# Designing a minibinder against an archaeal K Homology domain-containing protein

The target was a K Homology domain-containing protein from Archaea.

Target sequence: MFTGDDSLYFDTVRVPKDRISIVIGKDGSTKKRIEENGEVKLTIDSNEGEVSIDQMGDAIKSNTAKSVVQAIGRGFNPDKAMLLFEDGMQLVIISLREFAKPGSSRIAQIKARVIGTGGKTRTIIEELTGSFISVYGDTVSIIGDYLAVTYAEEAINMIINGKKHRTVYEFLERKARELRFRRIEESFG

Starting binder sequence: MLEFLLDLDDDDWDELFRELLELARDYDEDDDDDDDDDDDDAAFDDMVFAFLRLRRLVRALRRARRQ

Co-folded model of the target and the binder:
Amino acid sequence: MFTGDDSLYFDTVRVPKDRISIVIGKDGSTKKRIEENGEVKLTIDSNEGEVSIDQMGDAIKSNTAKSVVQAIGRGFNPDKAMLLFEDGMQLVIISLREFAKPGSSRIAQIKARVIGTGGKTRTIIEELTGSFISVYGDTVSIIGDYLAVTYAEEAINMIINGKKHRTVYEFLERKARELRFRRIEESFG
Amino acid sequence: MLEFLLDLDDDDWDELFRELLELARDYDEDDDDDDDDDDDDAAFDDMVFAFLRLRRLVRALRRARRQ
């Protein structure tokens, strides 16, 4: 099968300038990890805050490498971002600009409620869903498997809508219990 | 005391967590004031956070004991 240069995937990800050095890593180590796992070539323009991604191998891995760069740009450390290369892991990015104007006190309030005192709210949601959550700029981003990101995103939406944390944790506990019950029924079938 | 905790299985921990959430529910039945919610959330988070950390520690100790 022939695959010429014009059939290969190319994409560009804008990354906040203060996150570019993290995409690169010490001695380029993070960049190399992404390139190896994603089978891509990364070209980084620090002045414009852009990361260009050229497919060098499998197209699915190239698209995952894009998600890894995005995750680092949204505040995840490289080790957590690399989890996206594991089967079934995905990235969800929630834009807070959908709920309030950039730089507003409303966005700051939402961020404070999602993080919680000492980061406890974020950590509790992560623990109850099996996800990782990053609050950076005007986004809340989630890494996890399909169910983890689905329930974590709904928990974040409940917080945005002013729900008490007790209500959020009751929701998450109920969903975990329902999944356990469904597995038991399937075993009997 | 530690031996008691090490004997708890996953269903026991799930039941204890549900009881923790029910306790907070009874405490908060008549709260309609949004300004008070942030203080209640912080105290509630402290309890849940401590519970989850204890559960995580006990699970790690159980895993190490099996090794």

All structures and binding outcomes described here were predicted by computation, and none was measured.

## Charged contacts along helices 2 and 3

Step 1 made the substitutions Asp14Glu and Arg18Gln in helix 2 of the starting binder, the first working design. The predicted effect on affinity was strongly detrimental. Asp14 had formed a salt bridge with target Arg180, while Arg18 had lain near the like charge of target Arg177. The variant could not be placed reliably on the target and was discarded. Keeping an acid and removing a repulsion both look harmless, so the contacts did not explain the loss.

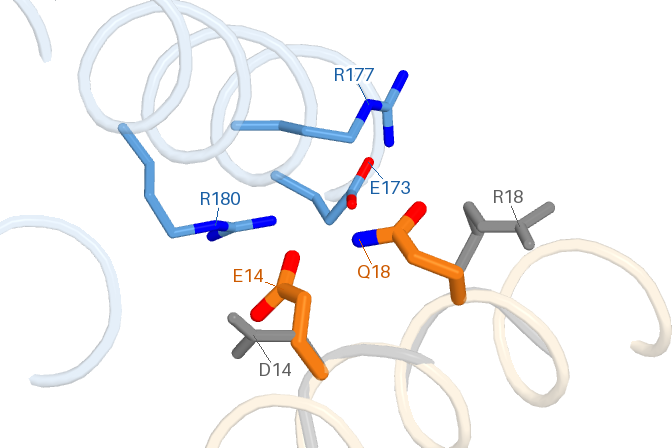
Binder substitutions Asp14Glu and Arg18Gln are overlaid on the earlier pose near target Glu173, Arg177 and Arg180, with old side chains gray, new ones orange and target residues blue. Each close-up shows one of several predicted models, with close polar atoms joined by dashes; the text follows the consensus of the predictions, so the two can differ.

Step 2 introduced Arg53Asn into binder helix 3. The computed verdict was essentially unchanged binding. Neither arginine nor asparagine made a lasting contact with the target, which probably explains why the charge mattered so little. The working design kept Arg53.

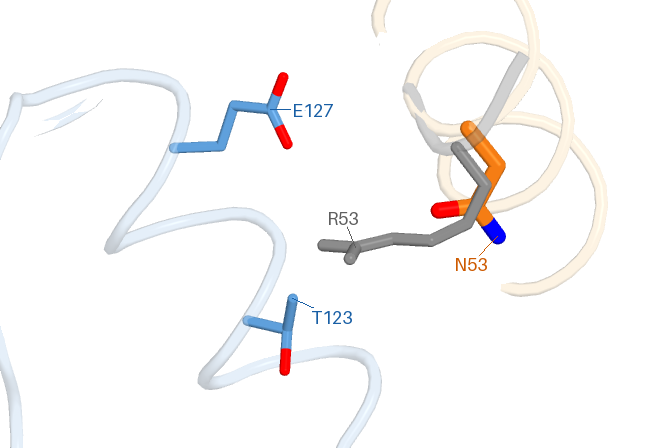
Binder substitution Arg53Asn is shown with target Thr123 and Glu127.

Step 3 combined Asp46Gln and Val48Glu in binder helix 3. In their presence, modelled binding appeared greatly diminished. Asp46 had paired with target Lys120, and Val48 had rested against target Ile124 and Tyr169. No dependable binding arrangement emerged, and the pair was dropped. Neutralizing the acid would remove a salt bridge, and a carboxylate on a hydrophobic surface would give up water for little return; either could have been responsible.

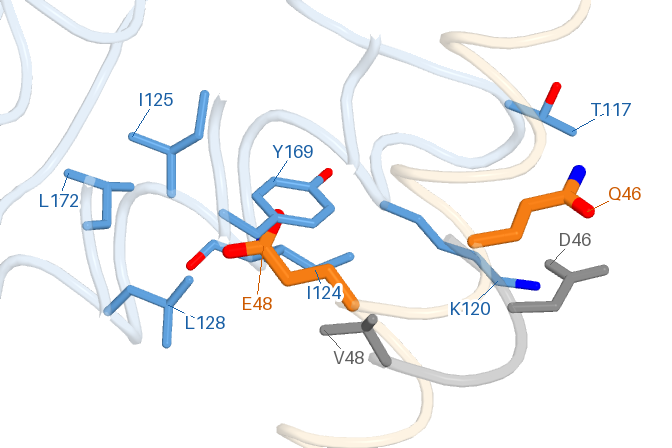
Binder substitutions Asp46Gln and Val48Glu are overlaid on the earlier pose among target residues including Lys120, Ile124 and Tyr169.

Step 4 paired Asp34Gly, in the binder loop between helices 2 and 3, with Asp46Glu. This variant was predicted to bind more tightly than the working design. Glu46 preserved the salt bridge to target Lys120 and also packed against that residue, plausibly thanks to its extra methylene group. Position 34 had no persistent target contact before or after, but glycine could have helped by relaxing the loop or thinning its negative charge. Both substitutions were carried forward.

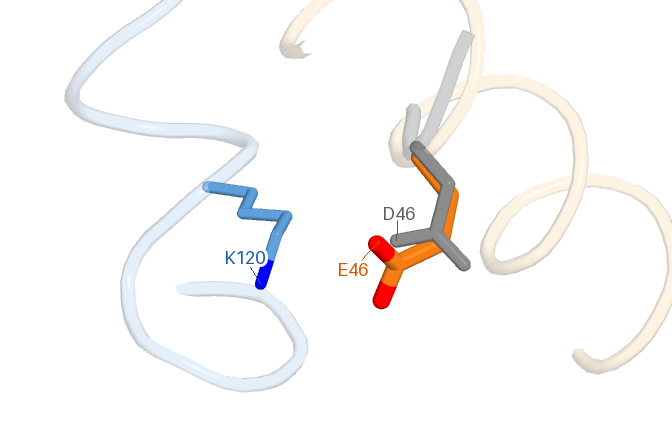
Binder substitution Asp46Glu is shown beside target Lys120.

Step 5 tested Asp28Leu in binder helix 2 and Asp45Gln in helix 3. Compared with the working design, the variant's predicted binding was judged far worse. In the starting complex, Asp28 had formed salt bridges with target Lys164 and Arg166, and Asp45 had hydrogen-bonded to target Thr121, His165 and Tyr169. Leucine cannot pair with a basic side chain, and the longer, neutral glutamine may have fitted poorly among those hydrogen-bond partners. The variant's position on the target was uncertain, and both aspartates stayed.

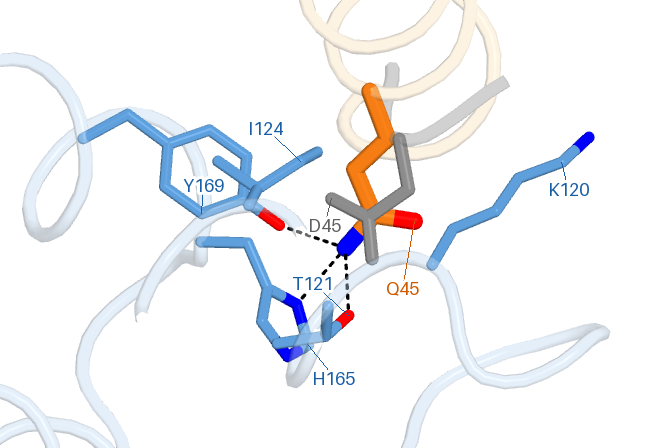
Binder substitution Asp45Gln is shown with target residues including Thr121, His165 and Tyr169.

Step 6 made Asp31Tyr in binder helix 2 and Arg56Lys in helix 3. The expected effect on affinity was detrimental. Residue 31 only grazed target Lys164 in either form, and Lys56 retained the salt bridge to target Glu127. Elsewhere, binder Arg55 lost its own bridge to Glu127, while binder Asp41 gained one to target Arg113. Weaker pairing around Glu127 may have outweighed that gain. Neither substitution was kept.

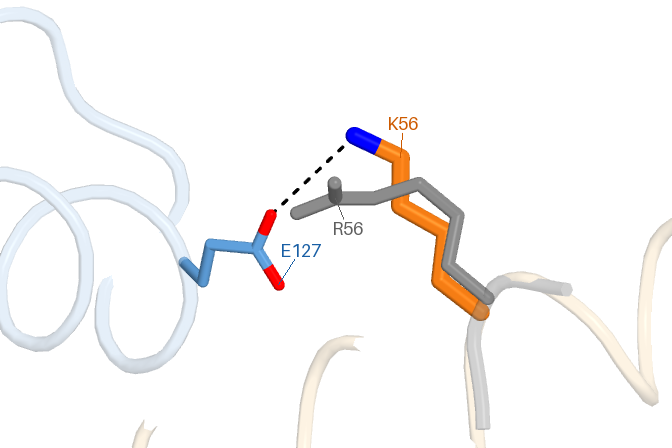
Binder substitution Arg56Lys is shown beside target Glu127.

## The faces of the target helices

Step 7 brought together Arg25Ile in binder helix 2 with Asp41Gln and Val48Ala in helix 3. The predicted verdict was sharply reduced binding. Arg25 had formed a salt bridge with target Glu170, Asp41 had hydrogen-bonded to the backbone of target His165, and Val48 had covered target Ile124 and Tyr169. With charge and nonpolar bulk removed together, and no trustworthy complex to inspect, the loss could not be assigned to one position. The working design was unchanged.

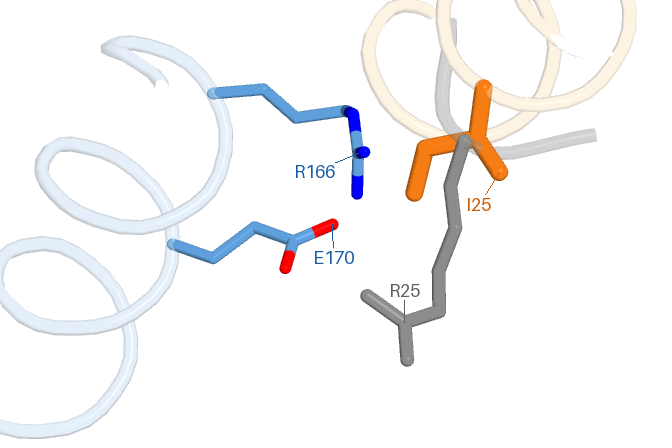
Binder substitution Arg25Ile is overlaid on the earlier pose near target Arg166 and Glu170.

Step 8 shortened two of the same binder side chains through Arg25Ala and Asp41Ala. With these alanines present, computed binding appeared diminished. Ala25 touched target Arg166 but could not pair with target Glu170. Ala41 still lay against target His165, but the backbone hydrogen bond and the packing against target Lys164 were gone. Binder Arg18 also lost contact with target Arg177. The small nonpolar contacts apparently did not make up for the polar ones, and the variant was set aside.

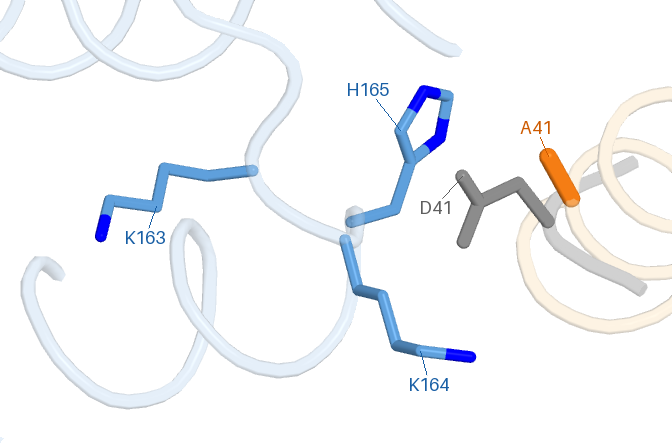
Binder substitution Asp41Ala is shown with target Lys163, Lys164 and His165.

Step 9 introduced Leu21Pro in binder helix 2 and Asp38Lys in helix 3. The variant was expected to bind far less tightly than the working design. Leu21 had nestled against target Tyr169, Glu170 and Glu173, whereas Asp38 had no regular partner. Proline lacks both leucine's reach and the amide hydrogen needed within a helix, making it the likelier cause, although it was not tested alone. The variant found no well-defined placement and was rejected.

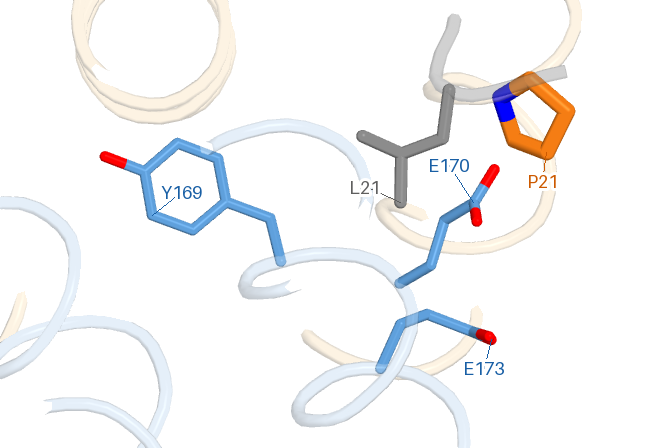
Binder substitution Leu21Pro is overlaid on the earlier pose against target Tyr169, Glu170 and Glu173.

Step 10 placed Phe49Val and Leu52His in binder helix 3. Set against the working design, its modelled binding was judged much worse. Phe49 had lain across target Lys120, Thr123 and Ile124, and Leu52 against target Ile124, Glu127 and Leu128. A smaller valine and a more polar histidine would probably cover this largely hydrophobic patch poorly. No reliable complex was obtained, and the original residues remained.

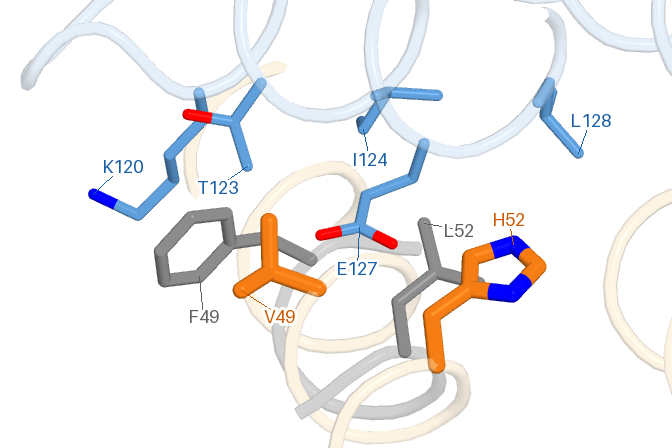
Binder substitutions Phe49Val and Leu52His are shown with target Lys120, Thr123, Ile124, Glu127 and Leu128.

## Around target His165 and Arg166

Step 11 made the single binder substitution Asp41Glu. Its predicted effect on affinity was detrimental. Glu41 kept the packing and backbone hydrogen bond with target His165 and formed a salt bridge with target Arg113. However, it no longer lay against target Lys164, and binder Phe44 lost contact with His165. The longer acid may have gained its ion pair at the expense of nearby packing. The working design retained Asp41.

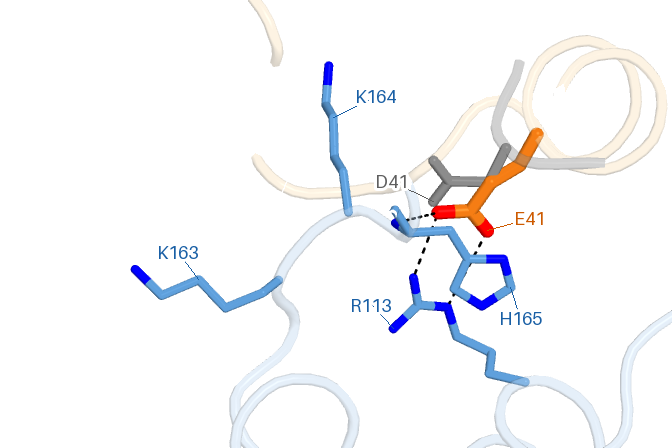
Binder substitution Asp41Glu is shown with target Arg113, Lys163, Lys164 and His165.

Step 12 combined Asp31Asn in binder helix 2 with Asp38Pro and Phe44Leu in helix 3. The computed verdict was improved binding. Leu44 met the same target residues as phenylalanine had: His165, Arg166 and Tyr169. Residue 31 gave up a marginal contact with target Lys164, and residue 38 still had no stable partner. Binder Arg18 and Asp45 lost packing against target Arg177 and His165, respectively, so the contacts offered no clear reason for the gain. Leucine may have fitted more comfortably, and proline is often tolerated near the start of a helix. All three substitutions entered the working design.

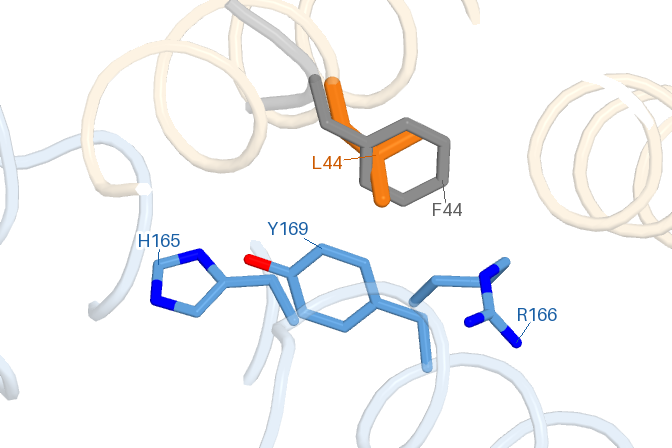
Binder substitution Phe44Leu is shown against target His165, Arg166 and Tyr169.

Step 13 tested Asp10Leu and Arg25Glu in binder helix 2 with Asp32Asn in the loop. In their presence, predicted binding appeared severely diminished. Asp10 and Asp32 had merely brushed target Arg180 and Lys164, respectively. Arg25 had lain against target Arg166, despite their like charges, while pairing with target Glu170. Reversing its charge might have suited Arg166, but would have turned the attraction to Glu170 into repulsion, a plausible source of the loss. The variant could not be positioned with any certainty and was dropped.

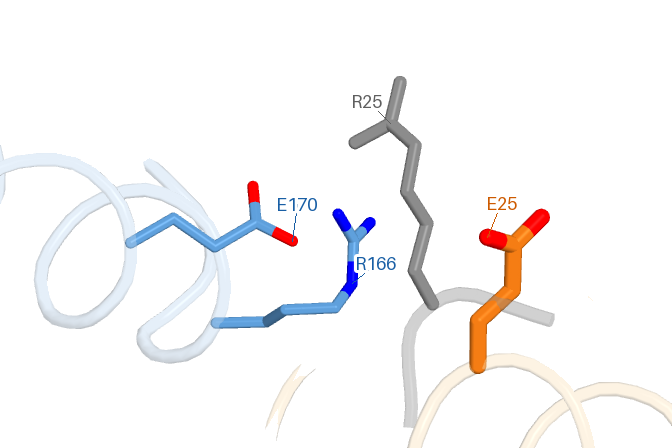
Binder substitution Arg25Glu is overlaid on the earlier pose beside target Arg166 and Glu170.

Step 14 lengthened an acid in binder helix 2 through Asp28Glu. The variant was computed to bind more tightly than the working design. Both acids packed against target Arg166 and formed a salt bridge with it, but binder Asp45 now regained its packing against target His165. The added reach may have maintained the ion pair while letting the neighboring interface settle. Because the substitution came alone, the gain could be credited to Glu28, which was carried forward.

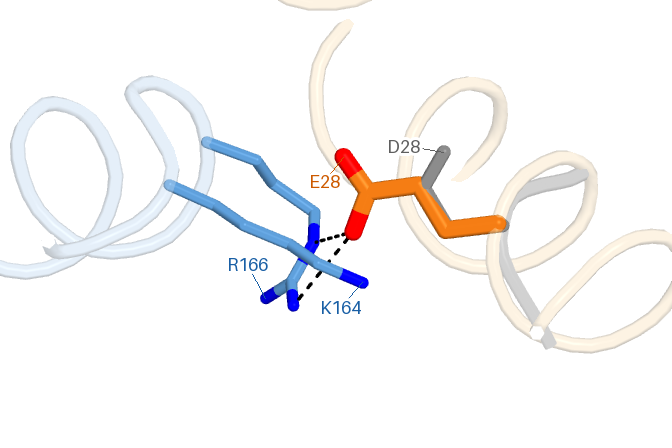
Binder substitution Asp28Glu is shown with target Lys164 and Arg166.

## The target's Ile124 patch and basic loop

Step 15 introduced Leu52Pro into binder helix 3. Relative to the working design, its predicted binding was judged far worse. Leu52 had sat against target Ile124, Glu127 and Leu128, and the proline variant had no convincing bound arrangement. Proline probably both removed hydrophobic contact and distorted the helix carrying much of the interface. Leu52 was retained.

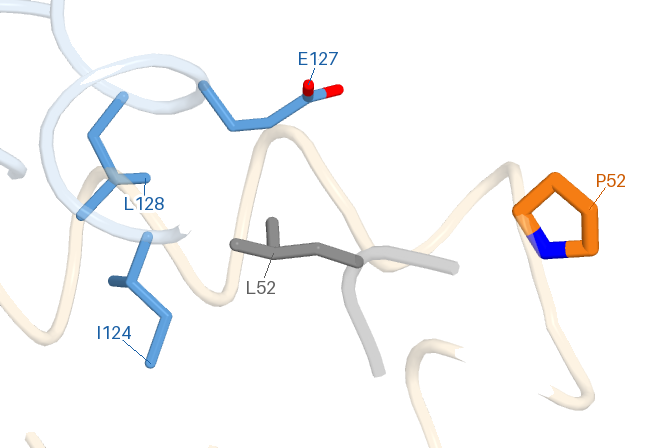
Binder substitution Leu52Pro is overlaid on the earlier pose near target Ile124, Glu127 and Leu128.

Step 16 paired Val48Ala with Ala64Arg in binder helix 3. The modelled effect on affinity was strongly detrimental. Valine had spanned target Ile124 and Tyr169, whereas alanine reached only Ile124. The binder shifted, its Leu44 losing packing against target His165 and its Asp45 against Ile124. Position 64 made no sustained contact in either form, so the missing bulk at position 48 was the more likely, though unproven, cause. The pair was discarded.

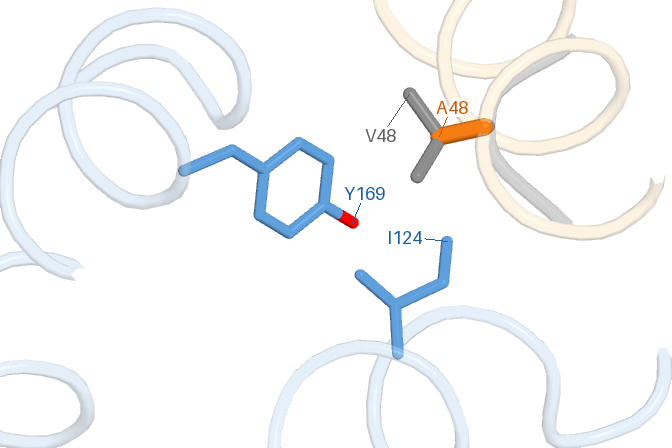
Binder substitution Val48Ala is shown with target Ile124 and Tyr169.

Step 17 combined Asp36Ile in the binder loop with Asp41Glu. With both present, predicted binding appeared enhanced. Asp36 had lightly touched target Gly162 and Lys164, and Ile36 extended these glancing contacts to target Arg113 and Lys163. Glu41 again added a salt bridge to Arg113 while keeping its contacts with target His165, although binder Asp45 lost its packing against that histidine. Asp41Glu alone had been unfavorable in step 11, so the bridge was not a sufficient explanation. The difference could have come from Ile36 or from substitutions adopted in between, such as nearby Phe44Leu. Both changes joined the working design.

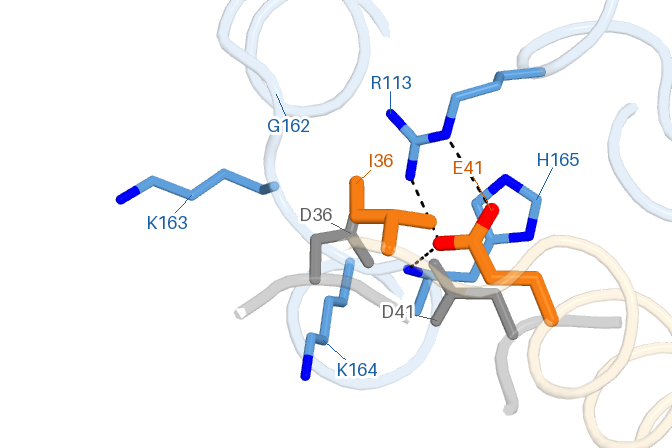
Binder substitutions Asp36Ile and Asp41Glu are shown with target Arg113, Gly162, Lys163, Lys164 and His165.

Step 18 made Ala24Gly in binder helix 2 and Phe49His in helix 3. The computed verdict was greatly reduced binding. Gly24 lost alanine's contact with target Arg166, while His49 still met target Lys120, Thr123 and Ile124. Binder Glu28 lost its packing against Arg166, and binder Asp11 its salt bridge to target Arg180. New contacts from binder Asp32 to target Lys163 and Thr167, and from binder Ile36 to target Arg113, did not compensate. Glycine may have loosened helix 2, and histidine may have been too polar for its patch. Neither was adopted.

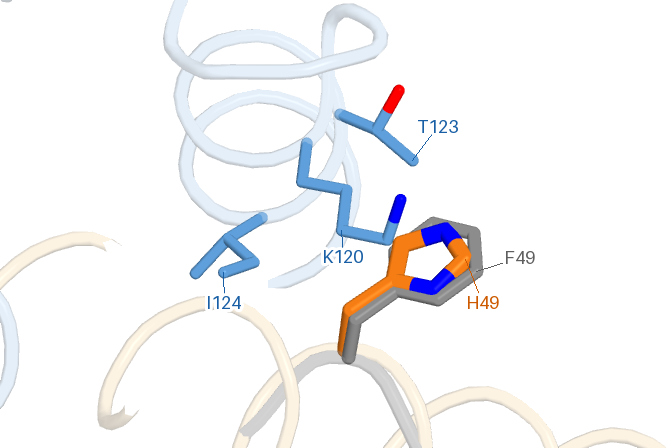
Binder substitution Phe49His is shown against target Lys120, Thr123 and Ile124.

## The interface as a whole

The best design was the one produced in step 17, which was predicted to bind far better than the starting binder and had a confidently modelled interface. It carried Asp28Glu, Asp31Asn, Asp34Gly, Asp36Ile, Asp38Pro, Asp41Glu, Phe44Leu and Asp46Glu.

Final binder sequence: MLEFLLDLDDDDWDELFRELLELARDYEEDNDDGDIDPDDEAALDEMVFAFLRLRRLVRALRRARRQ

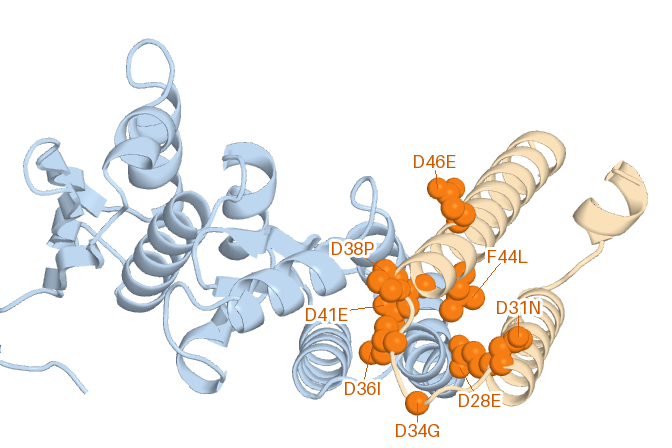
The whole final complex is shown with the target pale blue, the binder pale orange and the side chains that differ from the start as orange spheres.

The predictions favored a binder that laid nonpolar side chains across the target helices bearing Ile124 and Tyr169. Binder helix 2 supplied Phe17, Leu21 and the small Ala24, and helix 3 supplied Leu44, Val48, Phe49 and Leu52. Among them, binder Asp45 provided a short carboxylate for hydrogen bonds to target Thr121, His165 and Tyr169.

Around this core, the predictions favored complementary charges. Binder acids at positions 10, 11 and 14 faced target Arg180, Glu28 faced target Lys164 and Arg166, Glu41 faced target Arg113, and Glu46 faced target Lys120. Binder arginines at 18, 25 and 56 paired with target Glu173, Glu170 and Glu127, respectively. The preferred length of an acid depended on its setting: glutamate was favorable by itself at 28, belonged to an improved pair at 46, gave mixed results at 41, and belonged to a much poorer pair at 14.

The predictions argued against proline within the contacting stretches of the binder helices, smaller or more polar residues at 48, 49 and 52, glycine at 24, and loss of charge at 25, 28, 41, 45 or 46. Apart from Leu52Pro, these changes were tested only in combination, so each was a likely liability rather than a demonstrated one.